# Interface mutations in a minibinder against a sigma-70 region 4 protein

The target is an RNA polymerase sigma-70 region 4 domain-containing protein from Ligilactobacillus.

Target sequence: MTLTKHEKQICDNVRYFFKHDFERYSQLAELADLKSVRYDATNSSTNINRQEDKVIDASYYQEITDTVIEVVERIQDKRLKSVIKYRYFEHLSVWRISERMQYSESTIKQLINKALLLFAEMLAIITDIDLRKDDYIEKH

Starting binder sequence: SEREFKKMQIKIAFYIMRSNRRAKDPKAKEQLAALLEEADNATTIDQLKAVEAKTDAVVKKYSQ

This is the structural model for those sequences.
Amino acid sequence: MTLTKHEKQICDNVRYFFKHDFERYSQLAELADLKSVRYDATNSSTNINRQEDKVIDASYYQEITDTVIEVVERIQDKRLKSVIKYRYFEHLSVWRISERMQYSESTIKQLINKALLLFAEMLAIITDIDLRKDDYIEKH
Amino acid sequence: SEREFKKMQIKIAFYIMRSNRRAKDPKAKEQLAALLEEADNATTIDQLKAVEAKTDAVVKKYSQ
Repeated sequence: MTLTKHEKQICDNVRYFFKHDFERYSQLAELADLKSVRYDATNSSTNINRQEDKVIDASYYQEITDTVIEVVERIQDKRLKSVIKYRYFEHLSVWRISERMQYSESTIKQLINKALLLFAEMLAIITDIDLRKDDYIEKH
Repeated sequence: SEREFKKMQIKIAFYIMRSNRRAKDPKAKEQLAALLEEADNATTIDQLKAVEAKTDAVVKKYSQ
């Protein structure tokens, strides 16, 4: 499968998003949850504004994290869903994915590229994150 | 317009899923899960609009 220059840029943007942006959002969501639980246990009467601020922060990063996971889960083509989950949620190498799915590494790379293009399209429909913009990496 | 139908279906499905995550009342969660299934089975824009309207009503009813 031959990708256009624009399609290659989209795939690079999605790879960058998973490695840098999604990882950061997931970590921030987890940290905000931990702080919320600790403050609730120690002082309930003074937590109202802090609780609302933490809930808003946790809700924001958790919402983005949940949305990304749900976009991947809603991919209808099971092969595309599986390769993106293996590669970006389970962090398997292309070689290990090829062994699990019984496809060549070349086929796995092609399936990953198709999944990344679809992911970018779906994410842009439901969020304000548009990985199809050529300058995504430079501005993030 | 097949592309527009799919875009609307995706938007409505994610609206329902987000509403379900925020809902506290088990009755609301049950109704939203049924609406997600209805959205996934929809074949026309009018059906999707009806699902969206039903979702709005559930959200309003249980938002206090």

All structures and binding effects described here are computed predictions rather than measurements.

## 1. Lysine 7 to isoleucine

Lys7, in the binder's first helix, rests against target Ile125. Once isoleucine replaces it, predicted affinity is higher, and this mutant becomes the baseline. Ile7 keeps the same partner, probably offering it a better hydrophobic match than flexible, charged lysine does.

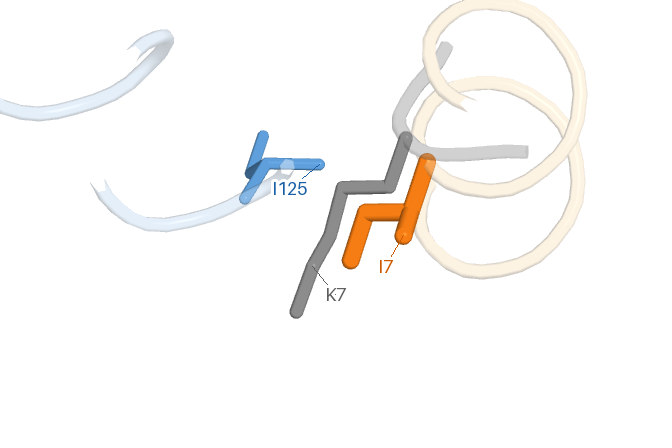
Lysine 7 (gray) to isoleucine (orange), with target Ile125 (blue). These views use one predicted model apiece and draw its polar contacts as dashes; the text counts only contacts that most of the models share.

## 2. Methionine 17 to glutamine

Binder Met17, further along that helix, lies against target Glu70 and Arg74. Glutamine here strongly disfavors predicted binding, so methionine stays. The mutant cannot be placed reliably on the target, perhaps because a polar amide is poorly suited to covering the nonpolar stems of those charged residues.

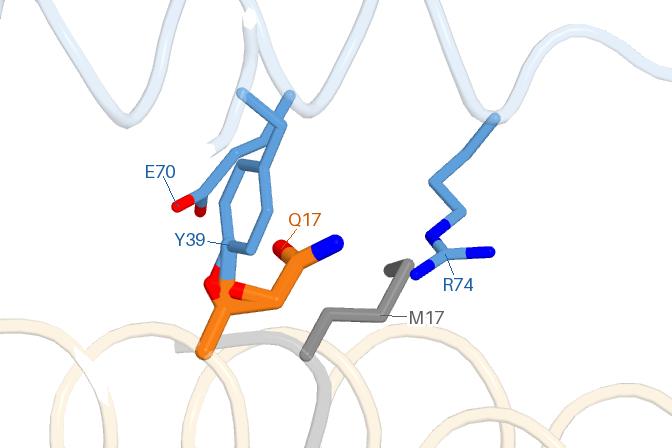
Methionine 17 to glutamine, with target Tyr39, Glu70 and Arg74.

## 3. Leucine 36 to phenylalanine

Leu36, in the binder's second helix, only grazes target Arg74. For predicted binding, phenylalanine is highly detrimental, and the baseline stands. No dependable complex emerges. So slight a contact does not explain the loss, although the larger ring may disturb packing between the binder's own helices.

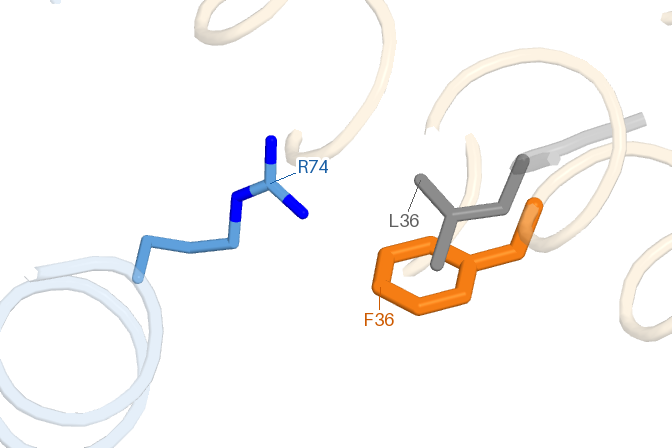
Leucine 36 to phenylalanine, with target Arg74.

## 4. Phenylalanine 14 to histidine

Phe14, in the binder's first helix, sits against target Glu70, Val71, Arg74 and Ile126. With histidine in its place, the modelled grip tightens greatly, and the mutation is carried forward.

His14 contacts target Thr67, Glu70 and Ile126 and forms a hydrogen bond to Glu70. Binder Arg18 also gains a salt bridge to target Glu63. A smaller, polar ring seems to suit this mixed surface, preserving some hydrophobic contact while engaging a carboxylate as phenylalanine cannot.

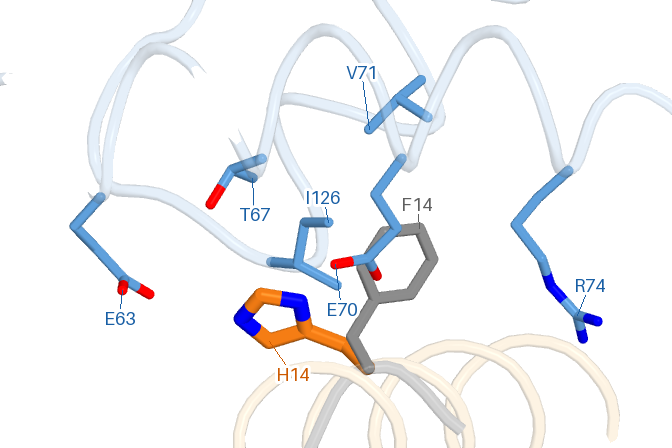
Phenylalanine 14 to histidine, with target Glu63, Thr67, Glu70, Val71, Arg74 and Ile126.

## 5. Lysine 11 to tryptophan

Binder Lys11, a helical turn from Ile7, leans on target Ile125. The tryptophan mutant is predicted to bind worse than the baseline and is set aside. Trp11 touches target Ile126 instead, and binder Arg18 loses its salt bridge to target Glu63. The bulky indole may shift how the helix sits.

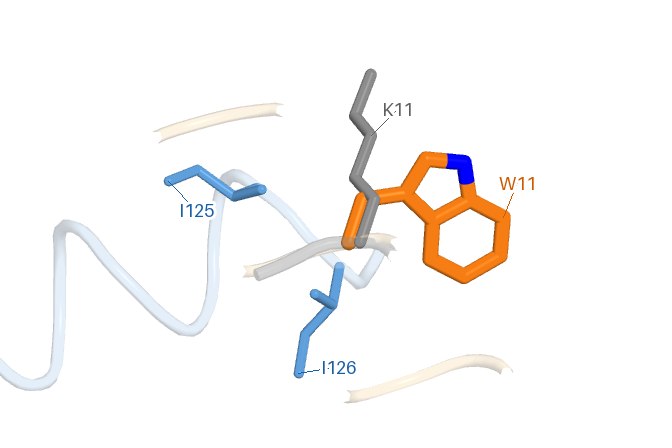
Lysine 11 to tryptophan, with target Ile125 and Ile126.

## 6. Methionine 17 to leucine

Binder Met17 still meets target Glu70 and Arg74. Leucine counts as a gain for predicted binding and joins the baseline. Leu17 keeps the same partners, although the salt bridge from binder Arg18 to target Glu63 disappears. The contacts alone do not explain the improvement; leucine may fill the space with less flexibility to lose on binding.

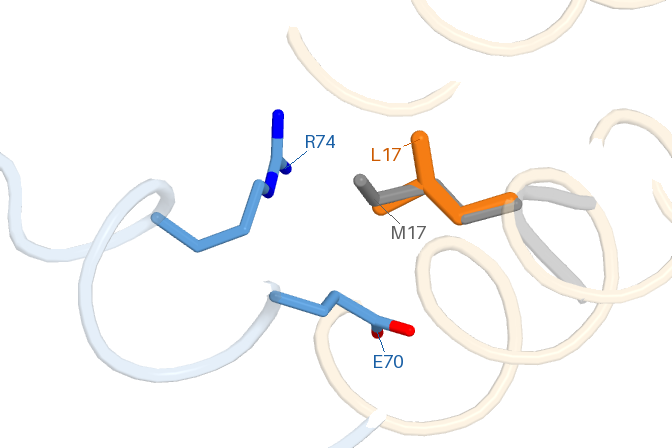
Methionine 17 to leucine, with target Glu70 and Arg74.

## 7. Histidine 14 to methionine

Binder His14 touches target Thr67 and Ile126 and hydrogen-bonds to Glu70. Once methionine is in the sequence, expected affinity is far lower, so histidine remains. The bound arrangement becomes uncertain, plausibly because methionine supplies neither a rigid ring nor a side-chain hydrogen-bond donor.

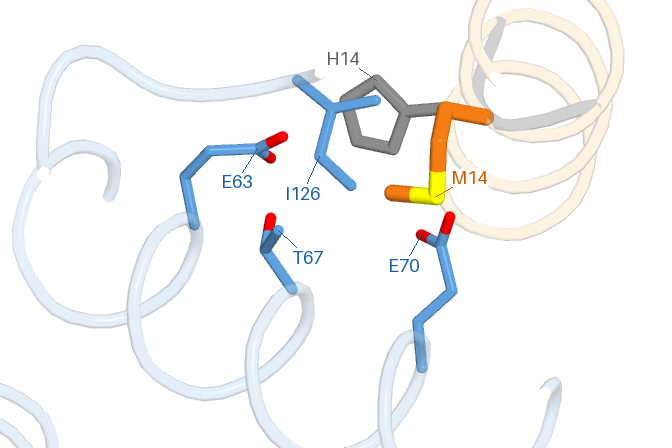
Histidine 14 to methionine, overlaid on the baseline pose, with target Glu63, Thr67, Glu70 and Ile126.

## 8. Histidine 14 to arginine

This mutant puts arginine in place of binder His14, the hydrogen-bond partner of target Glu70. The mutation strongly disfavors predicted binding and is dropped. No reliable binding geometry results. Arginine could in principle pair with glutamate, so the site appears to require compact shape as well as polarity.

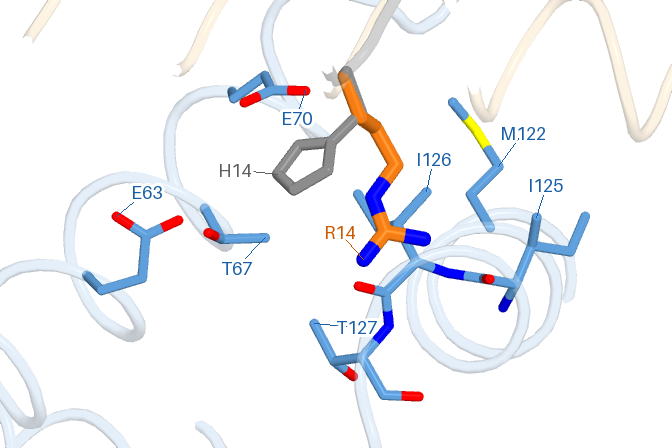
Histidine 14 to arginine, overlaid on the baseline pose, with target residues including Thr67, Glu70 and Ile126.

## 9. Leucine 17 to phenylalanine

Binder Leu17 lies across target Glu70 and Arg74. For modelled binding, phenylalanine is highly detrimental, and leucine is retained.

Phe17 keeps those partners and reaches target Glu73. Binder Ile10 gains contact with target Ile126, while binder Arg18 trades its packing against target Glu63 for a salt bridge to it and a hydrogen bond to target Thr67. However, binder Arg21 loses its salt bridge to target Glu63 and its packing against Asp66. The ring probably displaces the helix, at a cost that the added contacts do not repay.

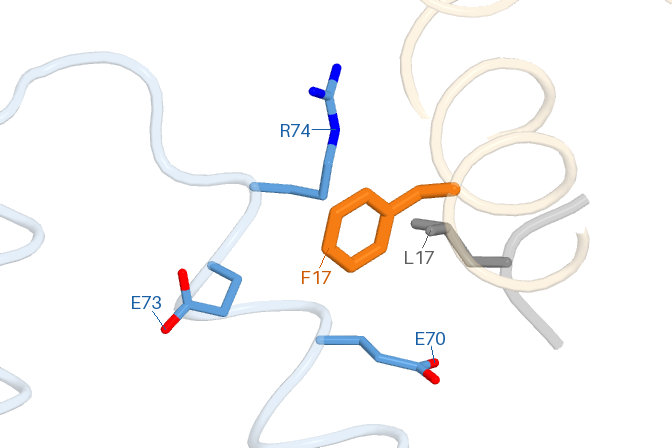
Leucine 17 to phenylalanine, with target Glu70, Glu73 and Arg74.

## 10. Leucine 36 to threonine

Binder Leu36 makes only marginal contact with target Arg74. With threonine there, the predicted grip loosens sharply, leaving the baseline unchanged. The complex cannot be modelled with confidence. A hydroxyl may be unwelcome at a position that supports the binder's hydrophobic packing.

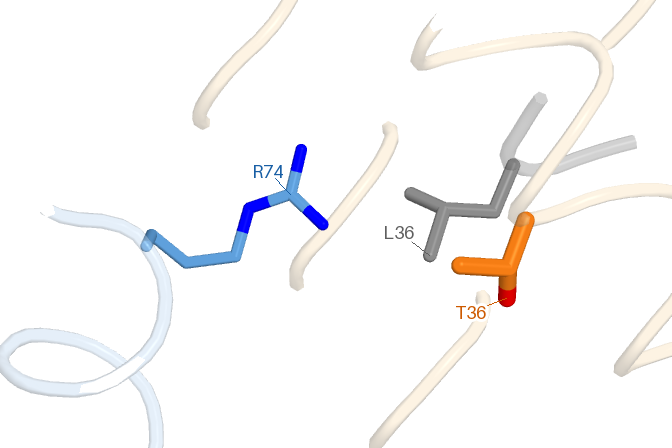
Leucine 36 to threonine, with target Arg74.

## 11. Arginine 21 to valine

Arg21, late in the binder's first helix, forms salt bridges with target Glu63, Asp66 and Glu70 and also rests on Asp66. The valine mutant is predicted to bind far worse and is discarded. It finds no convincing placement, presumably because a short, nonpolar side chain leaves this acidic cluster without its partner.

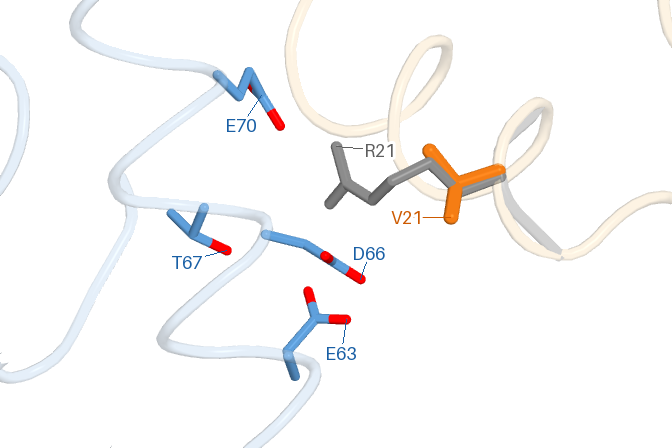
Arginine 21 to valine, overlaid on the baseline pose, with target Glu63, Asp66, Thr67 and Glu70.

## 12. Lysine 11 to glutamate

Binder Lys11 lies alongside target Ile125. Glutamate counts as a large loss for predicted binding, so lysine stays. With the mutant's placement uncertain, the likely reasons are general ones: glutamate offers a shorter nonpolar stem and brings negative charge toward an already acidic surface.

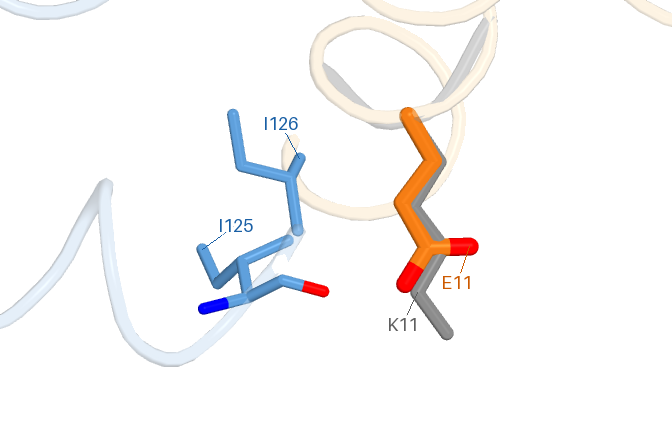
Lysine 11 to glutamate, overlaid on the baseline pose, with target Ile125 and Ile126.

## 13. Arginine 21 to asparagine

Binder Arg21 bridges target Glu63, Asp66 and Glu70. Once asparagine replaces it, computed affinity is far lower, and arginine is kept. As with valine, no trustworthy complex results, suggesting that polarity cannot substitute for arginine's reach and charge.

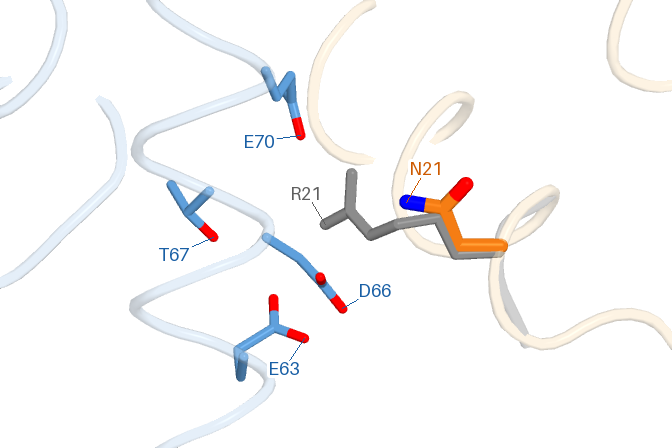
Arginine 21 to asparagine, overlaid on the baseline pose, with target Glu63, Asp66, Thr67 and Glu70.

## 14. Arginine 18 to histidine

In the baseline, binder Arg18 touches target Glu63 without forming a salt bridge. Histidine here disfavors predicted binding and is not adopted. His18 hydrogen-bonds to that glutamate, but this apparently fails to compensate for arginine's packing and positive charge.

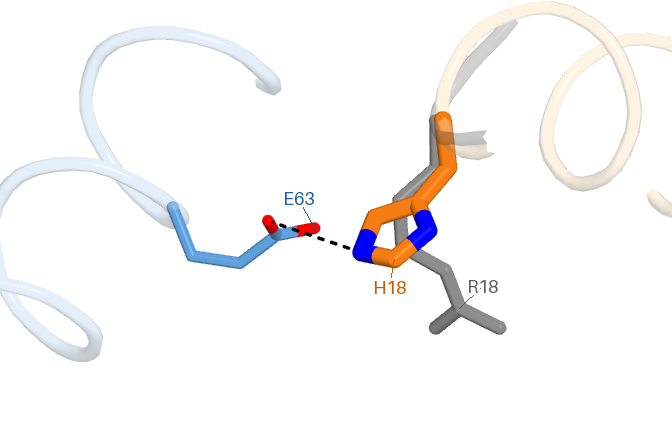
Arginine 18 to histidine, with target Glu63.

## 15. Arginine 18 to proline

Binder Arg18 meets target Glu63 from within the first helix. For predicted binding, proline is severely detrimental, and the baseline holds. No well-defined bound structure is obtained. Proline lacks a backbone amide hydrogen and probably distorts the helix, in addition to removing the charge.

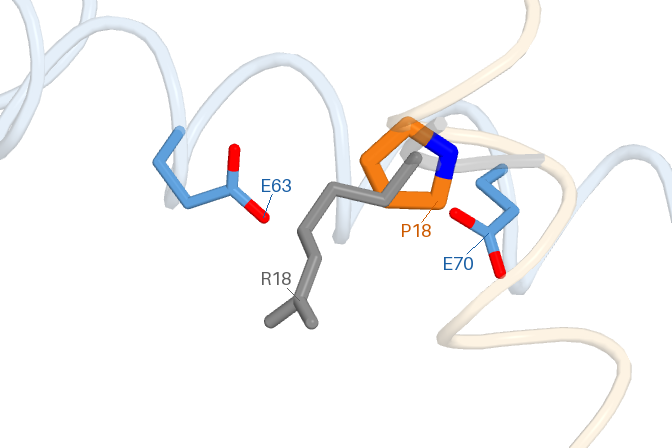
Arginine 18 to proline, overlaid on the baseline pose, with target Glu63 and Glu70.

## 16. Leucine 36 to valine

Binder Leu36 just brushes target Arg74. With valine, the modelled grip neither tightens nor loosens appreciably, and the baseline keeps leucine. Val36 makes the same faint contact. Since valine resembles threonine in shape, this position seems to need a nonpolar side chain of moderate size.

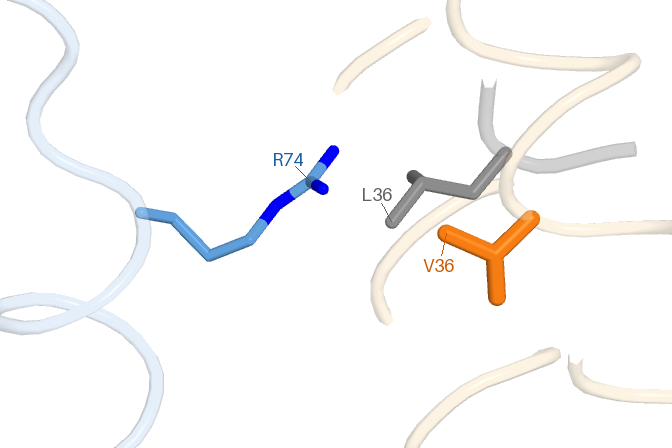
Leucine 36 to valine, with target Arg74.

## The final design and the target's preferences

The best design combines lysine 7 to isoleucine, phenylalanine 14 to histidine and methionine 17 to leucine. It is predicted to bind far better than the starting design, with a confidently modelled interface.

Final binder sequence: SEREFKIMQIKIAHYILRSNRRAKDPKAKEQLAALLEEADNATTIDQLKAVEAKTDAVVKKYSQ

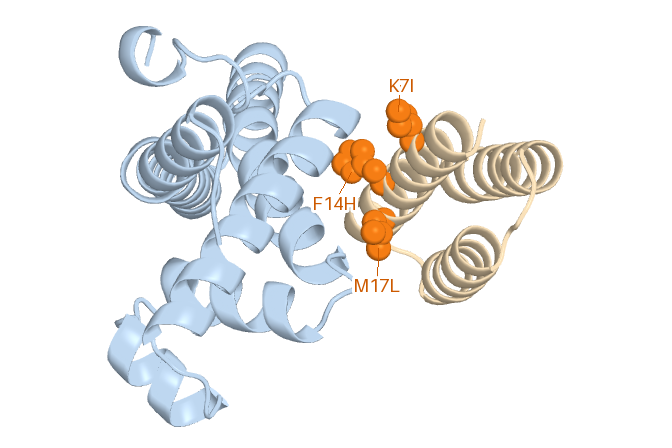
The final complex, with the target pale blue, the binder pale orange and the mutated side chains as orange spheres.

The predictions favor a binder whose first helix matches a surface running from hydrophobic to acidic. Binder Ile7, Ile10 and Lys11 cover target Ile125. In the middle, binder position 14 prefers histidine, a compact ring that hydrogen-bonds to target Glu70, and position 17 prefers leucine against target Glu70 and Arg74. At the acidic end, long, positive side chains are favored, with binder Arg18 beside target Glu63 and binder Arg21 spanning target Glu63, Asp66 and Glu70. Binder Arg22 and Asp40 add salt bridges to target Glu63 and Arg74, respectively, although their contributions, like that of binder Ile10, are untested.

Within the binder, the predictions argue against large aromatics at positions 11, 17 and 36, negative charge at 11, polar replacements at 17 and 36, proline at 18, and short, neutral residues at 21. Position 36 is best kept aliphatic, even though it scarcely reaches the target.